User: An exposed loop methionine sits amid the site I am looking at on NADH-quinone oxidoreductase subunit C from Acidobacteriota.

The target sequence: MPLEPAITDVEQLKDKPALAKLLASDSIVVEQVKWDRDELSIWVSRESLVDAVKLLRDSSETQFTFLSDVTCTDWYPSEPRFEVSYHFLSIPRKDRVRLKVKLLGDDAQVDSLFSVFPSCNFFEREVFDLFGVRFHGHPNLARIMMPEDWKGHPLRKDYPVEGYR

The starting 69-residue minibinder: DKLEKMRTKLINLGYDFADEFKDNPELYKEKMERFKVIKEKLNKAKSFKEMMDVFFELRAAFVEVFAKQ

Predicted starting complex, target first:
Amino acid sequence: MPLEPAITDVEQLKDKPALAKLLASDSIVVEQVKWDRDELSIWVSRESLVDAVKLLRDSSETQFTFLSDVTCTDWYPSEPRFEVSYHFLSIPRKDRVRLKVKLLGDDAQVDSLFSVFPSCNFFEREVFDLFGVRFHGHPNLARIMMPEDWKGHPLRKDYPVEGYR
Amino acid sequence: DKLEKMRTKLINLGYDFADEFKDNPELYKEKMERFKVIKEKLNKAKSFKEMMDVFFELRAAFVEVFAKQ
């Protein structure tokens, strides 16, 4: 039996609370949306990320006050190469949303969410360590898994099988 | 070598994560028992990939430390 296809049309999704709130803002750039298997994903420009997160946290209609994970996908050799995903919950509303930003391979940086969600601390260090995405404003952006003198970022798709050196 | 540096770092990280629970003796005991299994896997890991797989077990076992607010 065929799976129900994902919904990527903003007009079909515009009444989802997170998307409605972001679309109503003049300062937030929504680049893409997706509803698939009961999960809403919203791509915003990296310059909009901090404002989007604050809006979704603080608005009574959204109340996304819990950051549960930060993950990254390497789309090499495609560009934008890196996709950072921020997984949010609204516990009182029993709702969830993924905010996503796409980053170019030679400019893989985004503002840290530490000032908004201190819980992102180790999540951002993990993404930095394994993918090489930099989080501007993070209080201690250091490798969490690999030794500090380790060459490269082991979850990059072009990372050698035996590593460097 | 680099694999041994990685092993040492991950073992130390596991103890640091467990220490976040030392004020709750029952939870600390549970976390330390789970870490002992992970540590044994870290000690037996022979490749970068095996070590990374064990890291994600450590991450899952101590998700509360990652998600502290």

How do they meet?

Advisor: That methionine, M145, is surrounded by side chains from binder helices 1 and 3. Nearby, the target offers aromatic F122 and F123 and acidic D69, E126 and E148. All structures and binding effects here come from a computational model, with nothing measured. Each variant is built on and compared with the best design so far, the reference.

User: What does K5L/M52R/F66W do?

Advisor: It is a poorer predicted binder, with no reliable pose. The replacements remove a salt bridge to target D149, put a charge where M52 meets target L130 and L155, and enlarge the ring beside target F122 and F123. Any of these could be responsible.

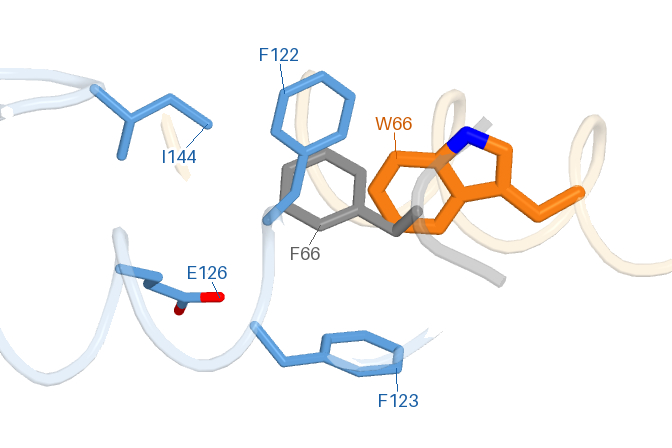
F66W overlaid on the earlier pose near F122, F123 and I144, with the old side chain gray, the new one orange and target residues blue. Throughout, dashed lines are the polar contacts of just the one model drawn; the description keeps to bonds found in a majority of the models.

User: And K9A, in helix 1?

Advisor: Predicted affinity decreases, and the binder's placement becomes uncertain. K9 hydrogen-bonds to the backbone of target R143 and M146 and pairs with E148. Alanine can do neither, which probably explains the loss.

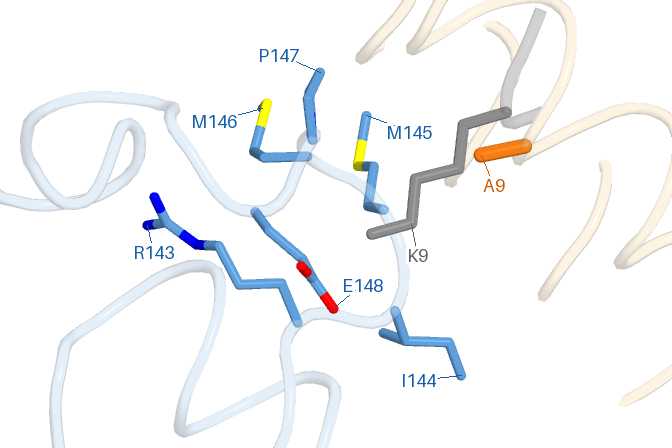
K9A beside target R143, M146 and E148.

User: What about reversing a charge with K5E?

Advisor: This is expected to help, and it becomes the reference. The helix 1 residue still touches target P147, but its salt bridge with D149 turns into a meeting of like charges. Binder K2 gains contact with P147 while K9 and F48 lose some packing, so the contacts do not explain the gain.

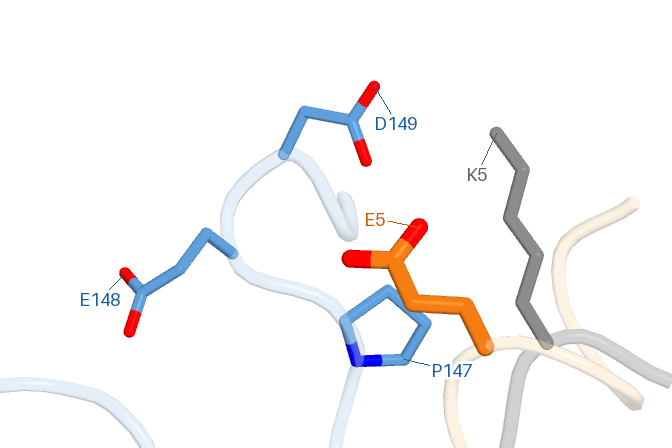
K5E near target P147, E148 and D149.

User: How does M6W/F55W/R59H fare?

Advisor: It scores far below the reference and cannot be placed with confidence. Binder M6 and F55 both lie against target M145, where tryptophans may be too bulky, and histidine is unlikely to keep R59's salt bridges to target D69 and E126. The effects cannot be separated here.

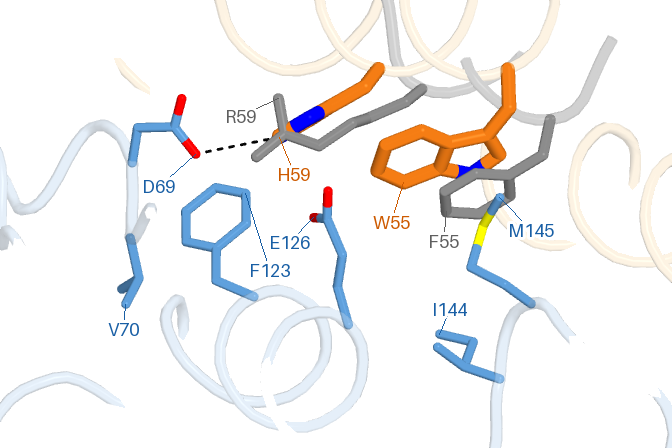
R59H and F55W near target D69, E126 and M145.

User: L10F?

Advisor: It is expected to be a much weaker binder. L10, in helix 1, rests on target M145. No dependable pose emerges with phenylalanine, perhaps because its rigid ring crowds the methionine.

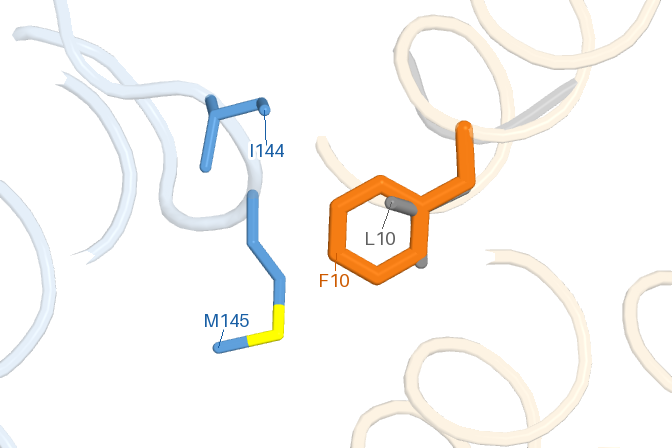
L10F overlaid on the earlier pose beside target I144 and M145.

User: What happens with K9H?

Advisor: Predicted affinity decreases sharply, and the pose is unresolved. Histidine is shorter than lysine and mostly neutral, so it probably cannot both reach the target's loop backbone and pair with E148.

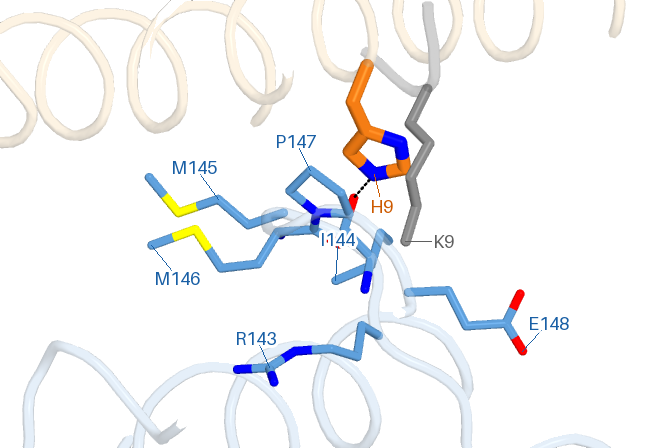
K9H beside the target loop from R143 to E148.

User: And D19E/F55Y/F66L?

Advisor: It scores level with the reference and is not kept. Binder position 19 has no lasting target contact either way, and L66 meets target F122 and F123 as phenylalanine does. Y55 adds a hydrogen bond to target E126, while binder L13 and R59 lose some packing. Gains and losses may cancel.

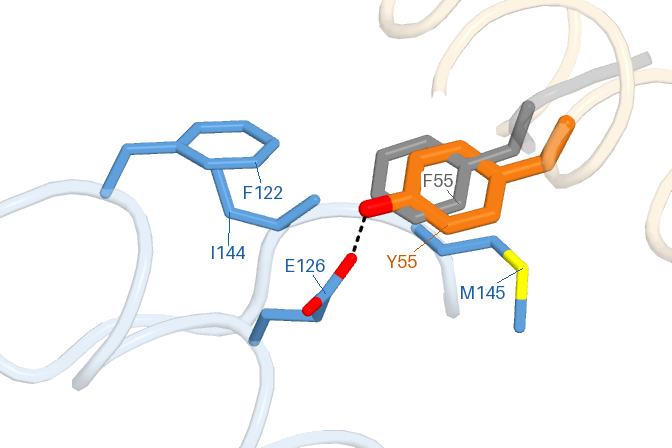
F55Y among target F122, E126, I144 and M145.

User: What does L13E do?

Advisor: It is expected to hurt. L13, in helix 1, covers target F122 and I144. Glutamate keeps I144 and forms a salt bridge with target R125, but leaves F122, and binder K9 loses its bond to M146. The new charge pair apparently does not repay those losses.

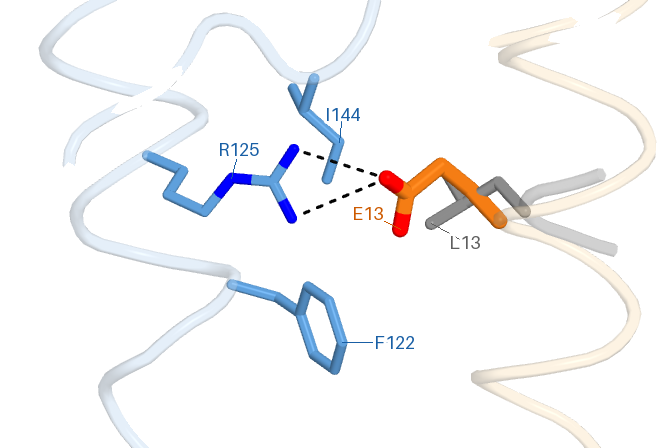
L13E near target F122, R125 and I144.

User: How about E20M?

Advisor: This is a better predicted binder and is carried forward. E20, further along helix 1, has no regular partner on the target, whereas methionine reaches F122. A flexible, nonpolar side chain plausibly suits that aromatic surface better than a carboxylate.

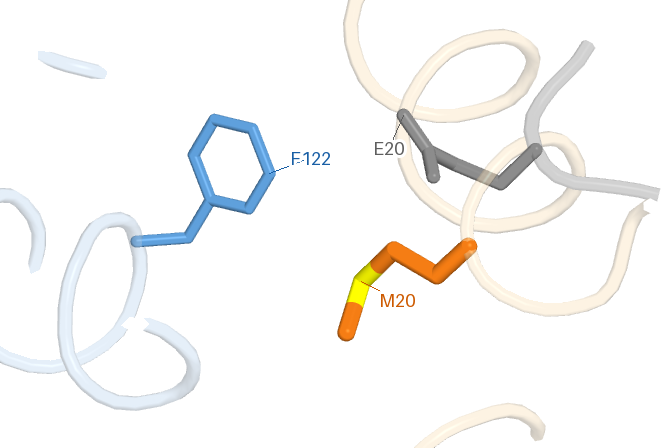
E20M beside target F122.

User: F17Y?

Advisor: Predicted affinity is essentially unchanged, so the reference stays. This helix 1 ring shifts from target F122 to F123, and its hydroxyl bonds to E126. Binder K9 loses its bond to target R143, among other shifts that may offset the gain.

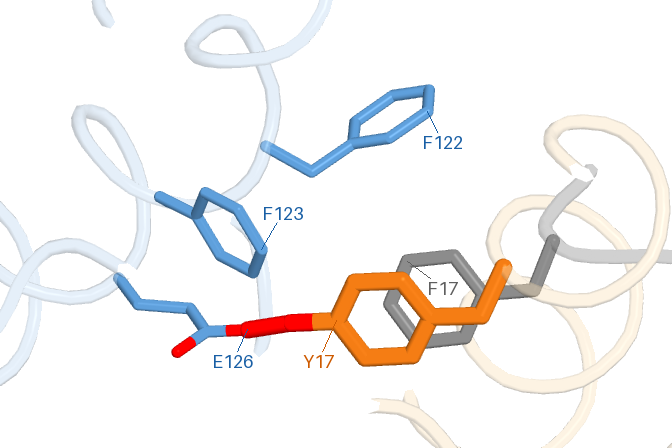
F17Y near target F122, F123 and E126.

User: What about R59N, in helix 3?

Advisor: It is a far poorer predicted binder, without a trustworthy pose. R59 bridges target D69 and E126 and hydrogen-bonds to the backbone of V70. Short, neutral asparagine presumably cannot span that acidic patch.

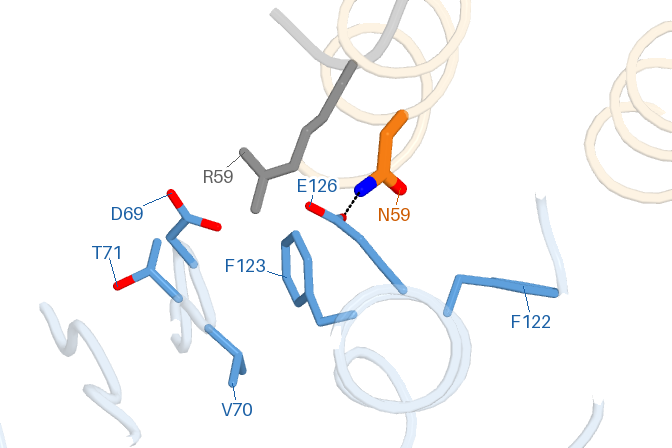
R59N near target D69, V70 and E126.

User: And K9R?

Advisor: It scores far below the reference. Arginine keeps the bond to target R143's backbone but loses the M146 bond and the E148 salt bridge. Taken with alanine and histidine, this suggests that the loop needs lysine's reach and compact charged tip, beyond positive charge alone.

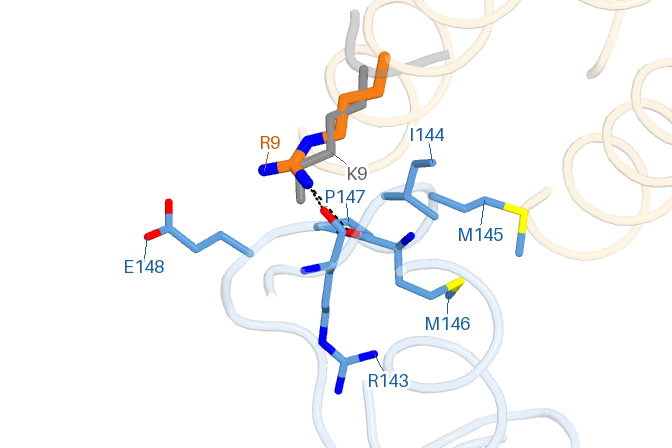
K9R beside target R143, M146 and E148.

User: How does L13F/F55I/A67M compare?

Advisor: Predicted affinity decreases greatly. F13 adds contact with target M145 while binder M6 loses it, I55 no longer reaches target E126, and M67 only grazes target S68 and R96. Disturbed packing around M145 is a possible cause, though no single replacement can be blamed.

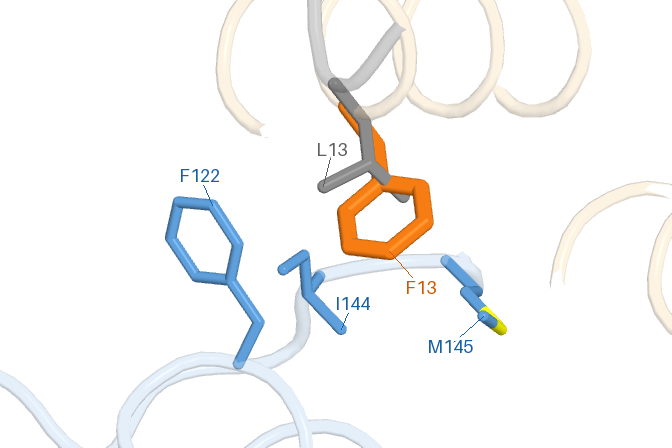
L13F near target F122, I144 and M145.

User: What about F17Y/K31F/F55Y?

Advisor: It is expected to be a much stronger binder and becomes the reference. Y55 keeps the ring's contacts with target E126 and M145 and adds a hydrogen bond to E126. Y17 stays on target F122, and binder M20 and F66 gain contact with target S119. Position 31, in helix 2, makes no sustained target contact before or after. The hydrogen bond may contribute, but each tyrosine also appears in an earlier variant with no gain, so the credit belongs to the combination.

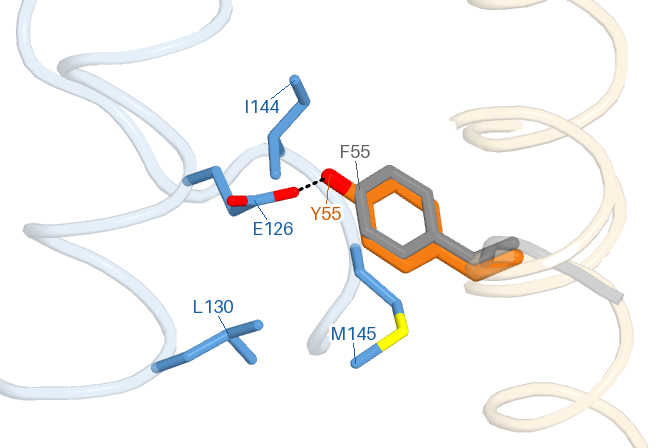
F55Y among target E126, L130, I144 and M145.

User: What does F66R do in the binder?

Advisor: Predicted affinity increases, and the replacement is kept. In the reference, this helix 3 phenylalanine lies against the target's own F66, S68 and S119. Arginine runs along target S68, D69 and H87 and forms a salt bridge with D69, likely complementing that acidic patch alongside binder R59.

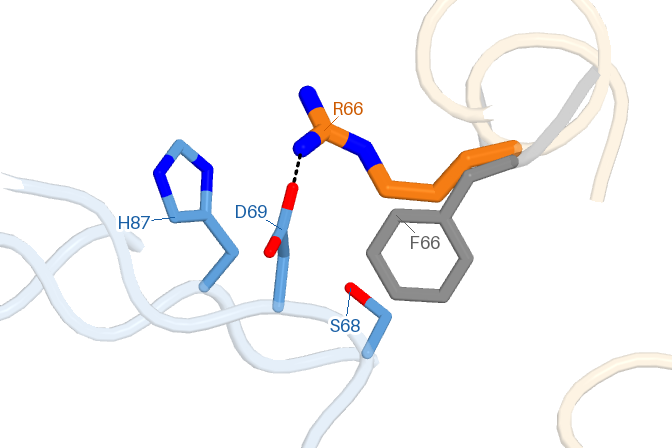
F66R near target S68, D69 and H87, with the old binder overlaid on the new pose.

User: And R66Q?

Advisor: It scores below the reference. Glutamine touches target F66 and hydrogen-bonds to the backbone of S68, but gives up the D69 salt bridge. That supports the idea that charge is useful here.

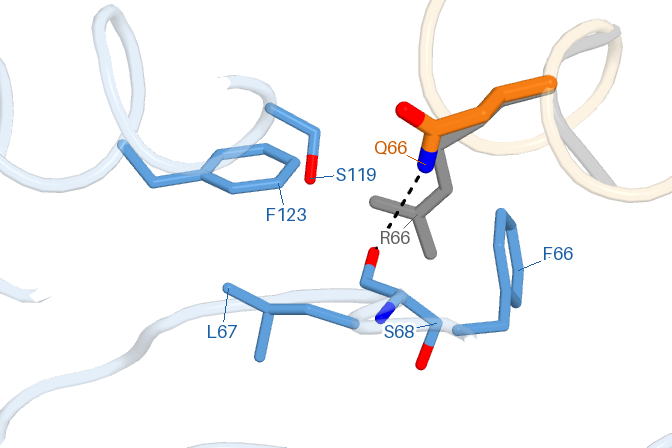
R66Q near target F66 and S68, with the old binder overlaid on the new pose.

User: What about K2H?

Advisor: It is expected neither to help nor to hurt, so K2 stays. At the start of helix 1, both side chains lean on target P147 and W150. Histidine adds a hydrogen bond to D149 without evident benefit.

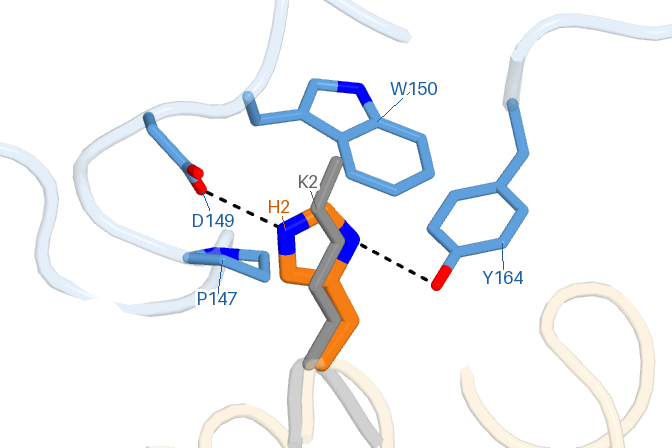
K2H near target P147, D149 and W150.

User: Which design comes out best overall?

Advisor: The one carrying K5E/F17Y/E20M/K31F/F55Y/F66R, a far better predicted binder than the start, with a confidently modelled interface.

Its sequence: DKLEEMRTKLINLGYDYADMFKDNPELYKEFMERFKVIKEKLNKAKSFKEMMDVYFELRAAFVEVRAKQ

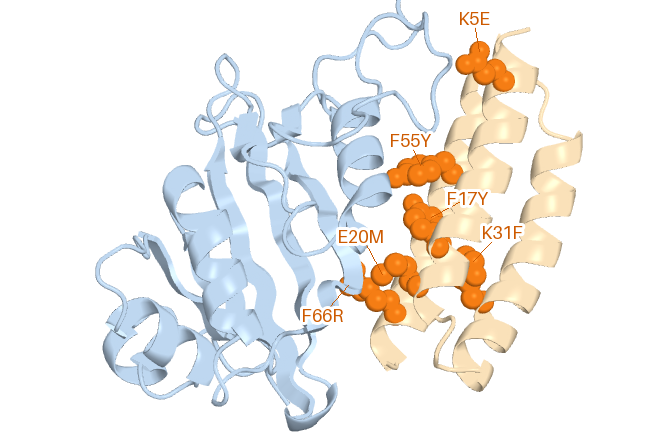
The final complex, with the target pale blue, the binder pale orange and side chains that differ from the start as orange spheres.

User: So what does this target want from a binder?

Advisor: The predictions favor two positive anchors: lysine at binder position 9, for the target's loop backbone and E148, and arginine at 59, for D69 and E126. Another arginine at 66 adds a partner for D69.

Between the anchors, they favor a close nonpolar fit around target M145, supplied by binder L10, M52 and the ring at 55. Target F122 and F123 are best covered by hydrophobic or aromatic side chains at 13, 17 and 20. Tyrosines at 17 and 55 can also bond to E126, although their benefit appears only together and with F31. Glutamate is preferred to lysine at 5, for unclear reasons.

The predictions argue against replacing K9, even with arginine, shortening R59 to a neutral residue, putting an acid at 13, or adding a bulky ring at 10. An extra hydrogen bond or salt bridge is not enough by itself, especially when existing contacts are lost in making it.